# Side-chain replacements in a minibinder against S-adenosylmethionine decarboxylase

A phenylalanine on a loop of bacterial S-adenosylmethionine decarboxylase marks this binding site, alongside strands that carry isoleucine, valine and leucine. A 76-residue minibinder meets this surface mainly through its second and third helices. Nothing here is measured: all structures and outcomes are computed predictions.

Target sequence: MSTAVNTFQLDTFEMLMPGSEGTDQPWGWHLVLNLYDCDPERIRSAEVIRRYVIELCDLIEMKRFGEPIIVDFGEDPRVSGYSLVQLIETSNITGHFANQSNAAYIDIFSCKKFDPEKAAIFTIETFGAGKAKGTFFNRE

Starting binder: GFFDDLFNLETAEEYLKEFIAYAEEYLEHHTKYAEAVRTALAQAREVLDNGVEKYSPRKRYGLQFMITLIRRVIQQ

Modelled complex:
């Protein structure tokens, strides 16, 4: 029996890294994550989302600027769910957690390079995603 | 607005002052989203008090994104 912190198993994960080798000093590094089949209780919990972004920043060594902002946004149920903004000293982390589809759309943007696979795995495990797609690229 | 972004230091103080006044007015009349609005307000005040020019363009970009989100939330 697994003692993992989530109850979901990841079926597929695809990561694309177009052009990330081209520049040592881009304006920033951007990881875009699409999570599917997430744990509905976790993506609907402001406490889980708050803990997630704090622990993520520790994991990828990003210093937070201020507290995270987490708001349940969207009156149309097709797009309703939490939105997340965490300012960091080197830019920001944002997310939208879609209630109806149990999907999450997360952006990690920083001028300090970070390990995109480490960030992605932590994110997937935190929200119990069954399928995920990531794209990691530099911003010029 | 477009002309009042945080990347333009000439207008950045006015942009922050306008947001702060708008958020304070919202909090006087509404409780919905109050915690998020207070958090954004505190961050905007800190930047204004310390001086916008002391913050890197990348940090100011993130702050502008946050303010835009809060404005959308307040306006519904």
């Amino acid at each position: 029996m697994s003692t993992a912190v989530n109850t979901f198993q990841l079926d597929t994960f695809e990561m694309l890294m177009p052009g990330s080798e081209g520049t040592d000093q881009p304006w920033g590094w951007h990881l875009v994550l699409n999570l599917y089949d997430c744990d509905p209780e976790r993506i609907r919990s402001a406490e889980v989302i708050r803990r997630y972004v704090i622990e993520l920043c520790d994991l990828i060594e990003m210093k937070r600027f201020g507290e995270p902002i987490i708001v349940d946004f969207g009156e149309d149920p097709r797009v309703s769910g939490y939105s997340l903004v965490q300012l960091i000293e080197t830019s920001n982390i944002t997310g939208h957690f879609a209630n109806q589809s149990n999907a999450a759309y997360i952006d990690i943007f920083s001028c300090k390079k970070f390990d995109p696979e480490k960030a992605a795995i932590f994110t997937i495990e935190t929200f119990g995603a069954g399928k995920a797609k990531g794209t990691f690229f530099n911003r010029e | 607005g477009f002309f009042d972004d945080l990347f333009n230091l000439e207008t950045a103080e006015e942009y922050l002052k306008e947001f702060i006044a708008y958020a304070e007015e919202y909090l006087e009349h509404h409780t919905k989203y109050a915690e998020a609005v207070r958090t954004a307000l505190a961050q905007a005040r800190e930047v204004l008090d310390n001086g916008v020019e002391k913050y890197s363009p990348r940090k100011r970009y993130g702050l502008q994104f946050m303010i835009t989100l809060i404005r959308r939330v307040i306006q519904q």

Each variant makes one replacement in the working design, meaning the best design so far, and is compared with it.

## Y to N at position 33

Binder Y33 lies in a loop, where it rests against target V71 and hydrogen-bonds to the backbone of target D72. If it becomes asparagine, binding is likely to be better, and N33 enters the working design.

Asparagine keeps both interactions and also packs against target D72, although the second helix loses contacts with target F65 and E67. A short polar side chain may fit this strand more comfortably.

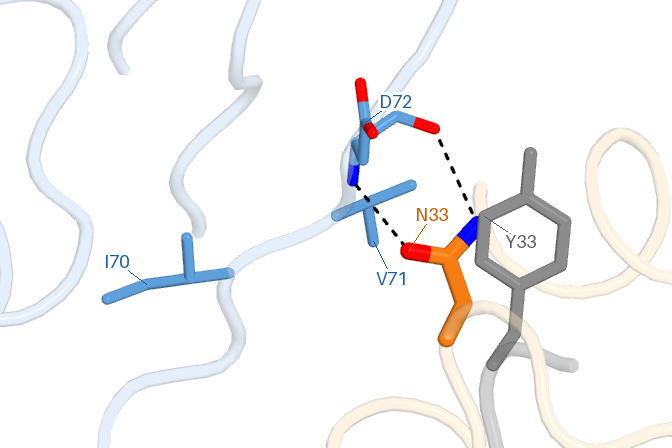
Y to N at position 33 beside target V71 and D72, with the old side chain gray, the new one orange and target residues blue. In every panel, a dashed line is a polar contact in that particular model; only those that persist from model to model count as bonds in the text.

## R to F at position 58

On the third helix, binder R58 touches target W27 and C111 and hydrogen-bonds to the W27 backbone. With phenylalanine here, predicted binding stays put, so R58 remains.

The ring loses the hydrogen bond but keeps the packing and reaches target T90. The gain and loss may cancel.

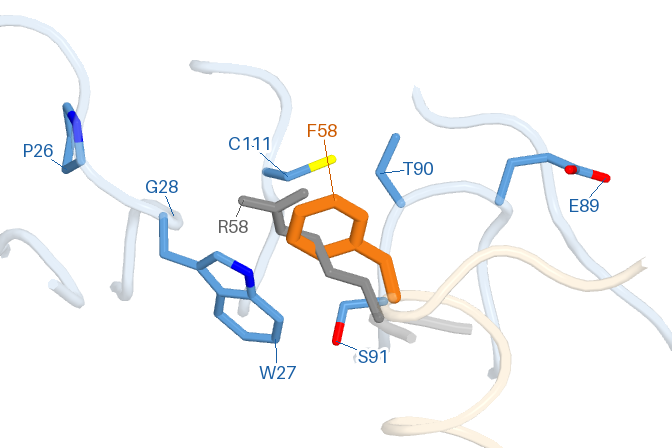
R to F at position 58, with target W27, T90 and C111.

## R to E at position 58

This variant reverses the charge of binder R58, next to target W27 and C111. The mutant is expected to bind much as the working design does, and is set aside.

Glutamate leaves target W27 and touches T90 and C111, while binder Q76 picks up target F73. Positive charge seems unnecessary at position 58.

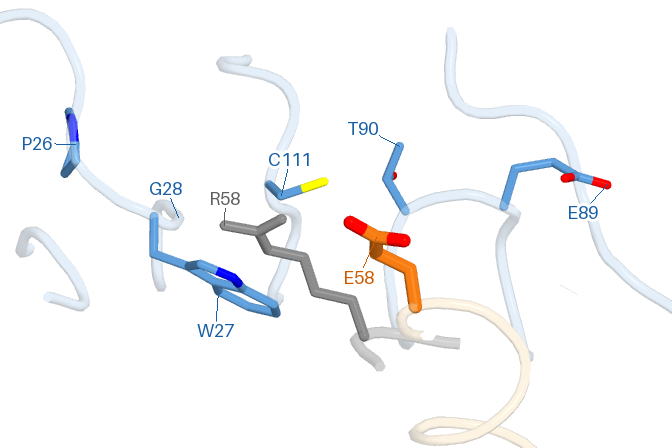
R to E at position 58, with target W27, T90 and C111.

## Q to I at position 43

Binder Q43, on the second helix, lies against target F65, the loop phenylalanine. The predicted consequence of isoleucine for complex formation is a large gain, and I43 is carried forward.

Isoleucine contacts target F65, G66 and L87, and binder R72 regains contact with target F73. A branched hydrocarbon probably suits this nonpolar patch better than an amide, which needs water or a hydrogen-bonding partner.

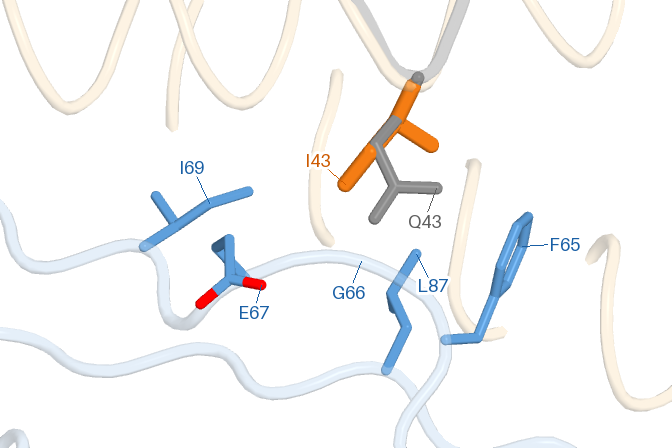
Q to I at position 43, with target F65, G66 and L87.

## A to V at position 40

Binder A40, also on the second helix, only grazes target I69. Valine is predicted to weaken binding greatly, so alanine stays.

The variant cannot be placed reliably on the target, leaving no contacts to interpret. There may simply be no room for two extra methyl groups.

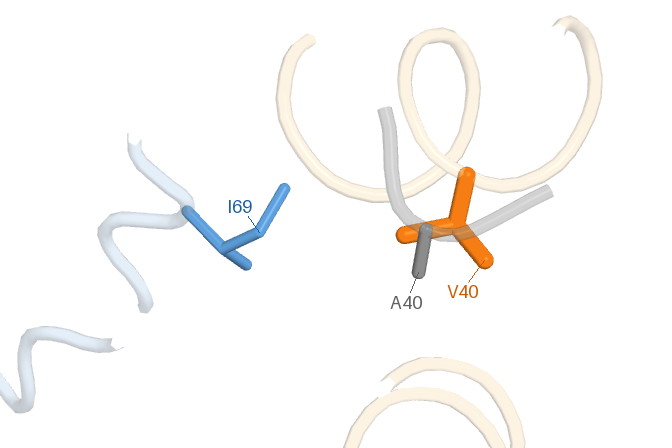
A to V at position 40, with target I69.

## V to F at position 47

Farther along that helix, binder V47 brushes target F65. The computed effect of phenylalanine on binding is unfavorable, and V47 is retained.

The new ring does engage target F65, as does binder E46. However, binder I43 loses target F65, binder L63 loses target L87, and the binder's own F65 loses target V85. The larger group appears to win its contact at the expense of existing packing.

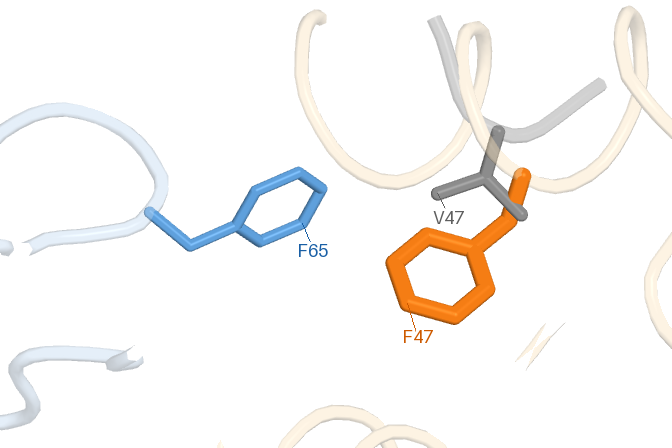
V to F at position 47, with target F65.

## A to E at position 36

Binder A36, on the second helix, lightly touches target strand residues I69, I70 and V71. If glutamate takes its place, binding is likely to be far poorer. The working design keeps A36.

Glutamate presses against the same residues, while binder N33 loses target V71 and its hydrogen bond to target D72, and binder Y61 loses target F109. Both crowding and a charge in nonpolar surroundings could contribute.

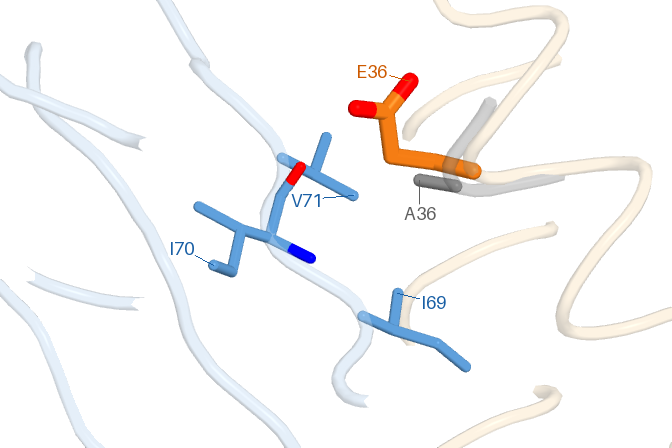
A to E at position 36, with target I69, I70 and V71.

## K to R at position 59

Binder K59, on the third helix, touches target F65 and forms a salt bridge with target E89. With arginine, modelled binding holds level, so lysine stays.

Arginine contacts both residues without forming the salt bridge, which suggests that this ion pair is not decisive.

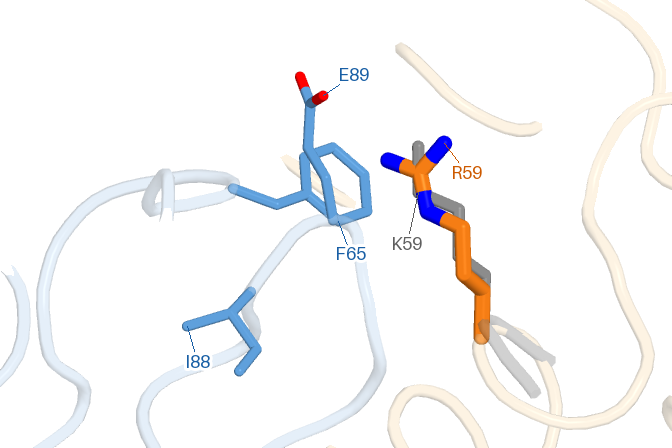
K to R at position 59, with target F65 and E89.

## R to H at position 58

Binder R58 still lies against target W27 and C111, with its hydrogen bond to the W27 backbone. The histidine mutant is expected to bind more avidly than the working design, and takes over that role.

H58 preserves these interactions, and its backbone hydrogen-bonds to target S91. Binder Y61 gains a hydrogen bond to target R139 and binder L69 reaches target V85, while binder F65 loses its packing with target V85 and T94. Histidine may help by combining a compact ring with hydrogen bonding, which arginine, phenylalanine and glutamate cannot do.

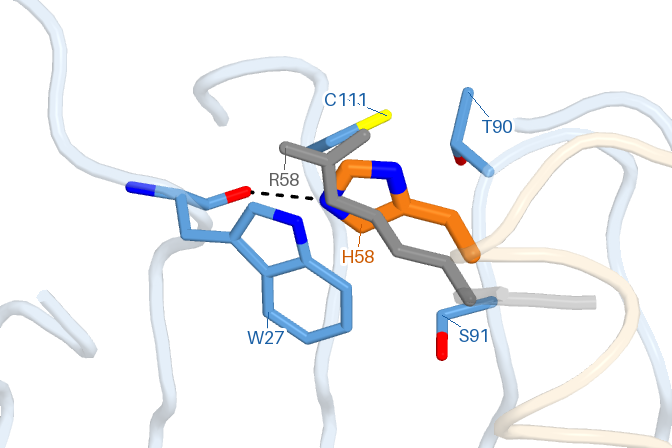
R to H at position 58, with target W27, S91 and C111.

## I to Q at position 43

Binder I43, now against target F65 and L87, returns to glutamine in this variant. The predicted consequence for complex formation is a loss, so I43 stays.

Glutamine only skims the patch, and binder L69 and Q76 lose target V85 and F73, respectively. Comparisons in both directions thus point to a preference for nonpolar packing here.

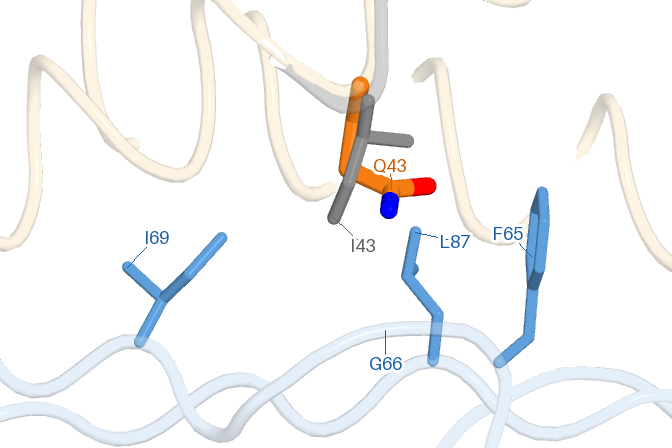
I to Q at position 43, with target F65, G66 and L87.

## F to I at position 65

The binder's own F65, on the third helix, now makes only a faint contact with target N92. Isoleucine improves predicted binding, and I65 joins the working design.

It touches target V85, N92 and T94 only lightly, while binder H58 gains a further hydrogen bond to target W27. The local contacts do not explain the gain well, though a smaller side chain might let the helix settle better.

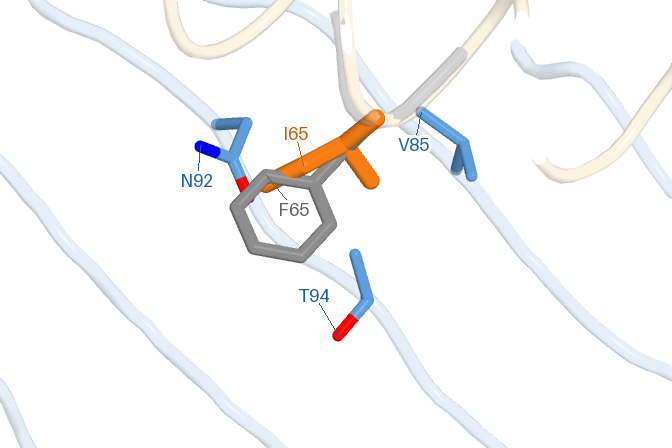
F to I at binder position 65, with target V85, N92 and T94.

## T to F at position 39

Binder T39, on the second helix, sits against target E67 and I69. Phenylalanine has essentially no computed effect on binding, and T39 remains.

The ring keeps target E67 but loses I69, and binder H58 gives up its added hydrogen bond. The extra bulk apparently finds nothing useful to cover.

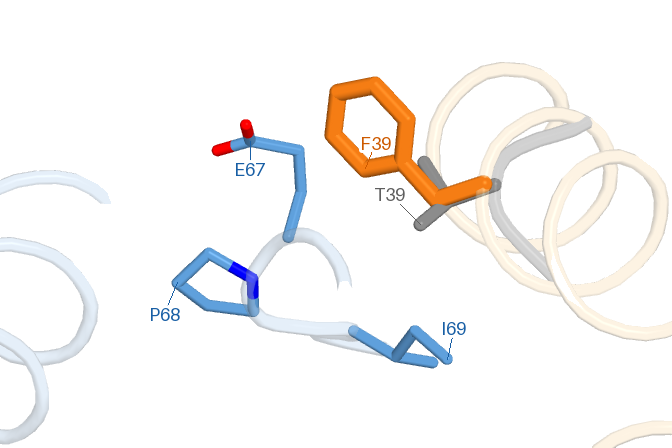
T to F at position 39, with target E67, P68 and I69.

## A to F at position 36

Here binder A36, in glancing contact with target I69, I70 and V71, becomes aromatic. If this replacement is made, binding is likely to be poorer, so alanine is kept.

The ring packs along that strand, but binder I43 loses target G66, binder L69 loses target F73, and binder H58 loses its added hydrogen bond. Since charged and nonpolar replacements both fall behind, size is a plausible shared problem, with charge perhaps explaining glutamate's larger penalty.

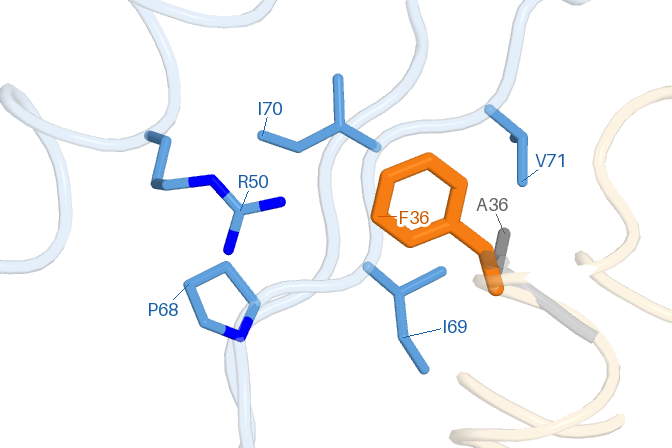
A to F at position 36, with target I69, I70 and V71.

## L to P at position 63

Binder L63 reaches from the third helix to target F65 and L87. With proline, predicted binding drops sharply, and L63 stays.

No dependable arrangement of the complex emerges. Proline lacks the backbone amide hydrogen used within a helix, so it may distort the fold as well as remove leucine's packing. This variant cannot separate the two effects.

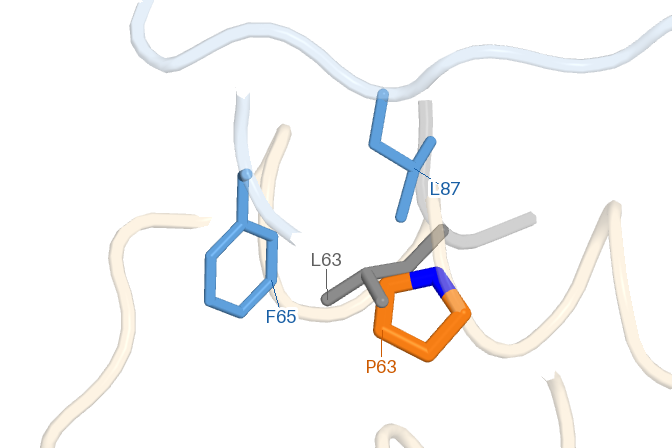
L to P at position 63, with target F65 and L87.

## Y to L at position 55

Binder Y55 leans on target F65 from a loop. The leucine mutant is expected to bind about as well as the working design, which keeps Y55.

Leucine has no lasting target contact. Binder L63 also loses its target contacts and binder H58 its added hydrogen bond, while binder V47 meets target F65. That repacking may compensate, but the contacts do not clearly account for the even result.

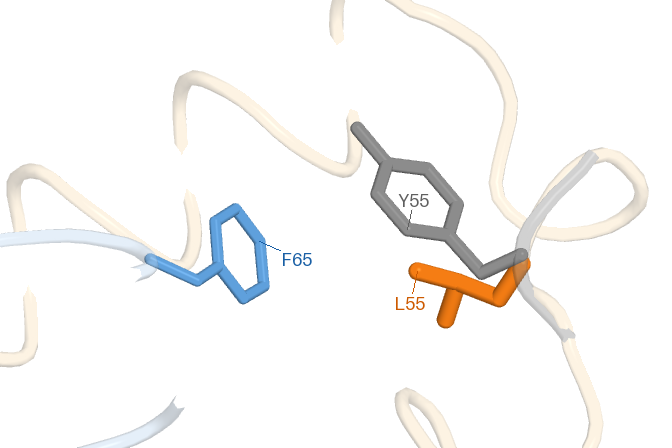
Y to L at position 55, with target F65.

## M to A at position 66

Binder M66, on the third helix, spans target I69 and L87. Alanine greatly weakens modelled binding, so methionine is retained.

Alanine touches target V85 instead. Binder N33 loses target V71, and binder H58 loses hydrogen bonds to target W27 and S91. New contacts, including binder H29 with target D72 and binder K32 with target Y82, suggest a shifted interface. Methionine's long, flexible side chain probably fills space that a methyl group cannot.

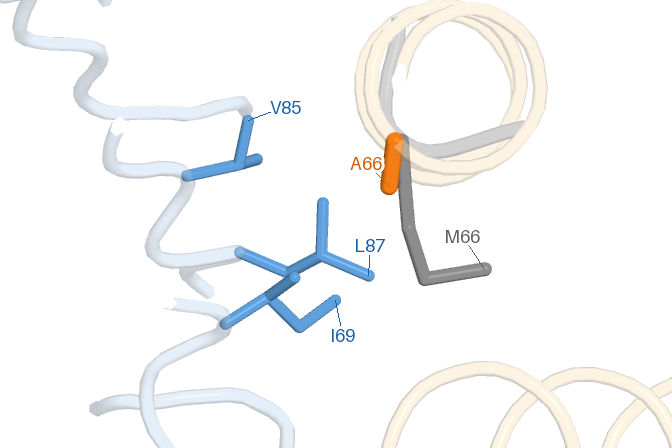
M to A at position 66, with target I69, V85 and L87.

## Y to L at position 61

Binder Y61, on the third helix, contacts target W27 and F109 and hydrogen-bonds to target R139. The computed effect of leucine on binding is neutral, and Y61 stays.

Leucine keeps both aromatic partners but cannot form the hydrogen bond. Binder H58 also loses its added hydrogen bond, and binder L69 loses target V85. Nonpolar packing may be enough at this position.

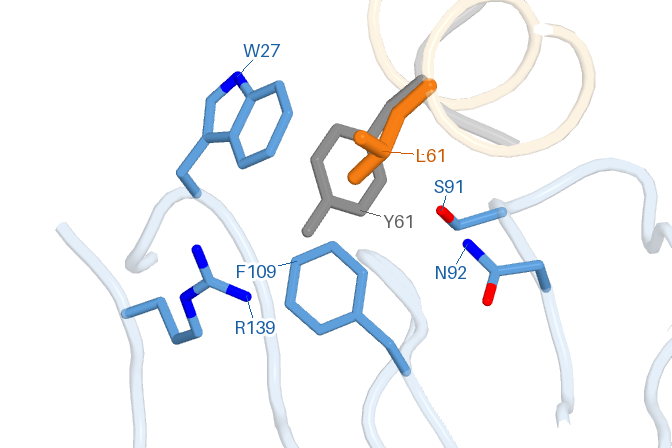
Y to L at position 61, with target W27, F109 and R139.

## R to K at position 72

Late in the third helix, binder R72 lies against target F73. If lysine replaces it, binding is likely to be comparable, so R72 remains.

Lysine makes the same contact, presumably because either long side chain can rest along the ring.

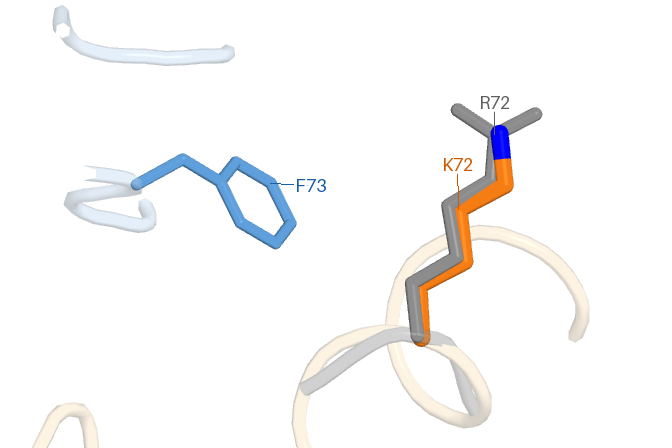
R to K at position 72, with target F73.

## The resulting design

The best design of the series carries Y to N at position 33, Q to I at position 43, R to H at position 58 and F to I at position 65. It is predicted to bind far better than the starting binder, and its interface is modelled with confidence.

Final binder: GFFDDLFNLETAEEYLKEFIAYAEEYLEHHTKNAEAVRTALAIAREVLDNGVEKYSPHKRYGLQIMITLIRRVIQQ

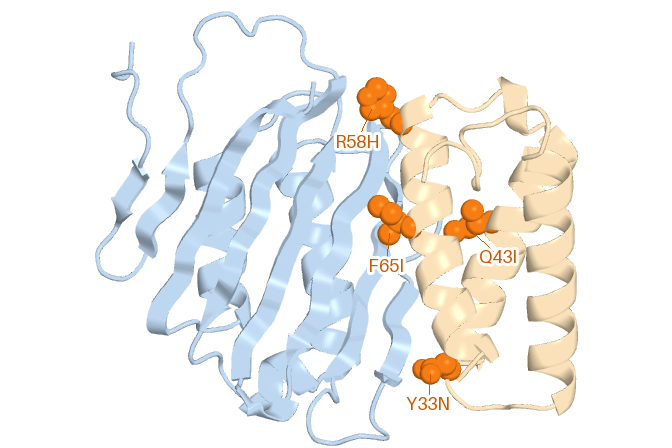
The whole final complex, with the target pale blue, the binder pale orange and side chains that differ from the start as orange spheres.

## What this target wants from a binder

The predictions favor a nonpolar center, with binder I43, L63 and M66 covering target F65, I69 and L87. Around it, they favor compact hydrogen-bonding side chains: asparagine at binder position 33 for the backbone of target D72, and histidine at 58 for target W27 and S91. At binder position 65, isoleucine is preferred to phenylalanine.

Binder positions 39, 55, 59, 61 and 72 each tolerate the replacement tried, with no predicted gain. Light contact, however, need not mean spare room: alanine at 36 and 40 and valine at 47 all fare better than their larger replacements. The predictions argue against added bulk at those positions, and against negative charge at 36, a polar amide at 43, proline at 63 and trimming position 66 to alanine.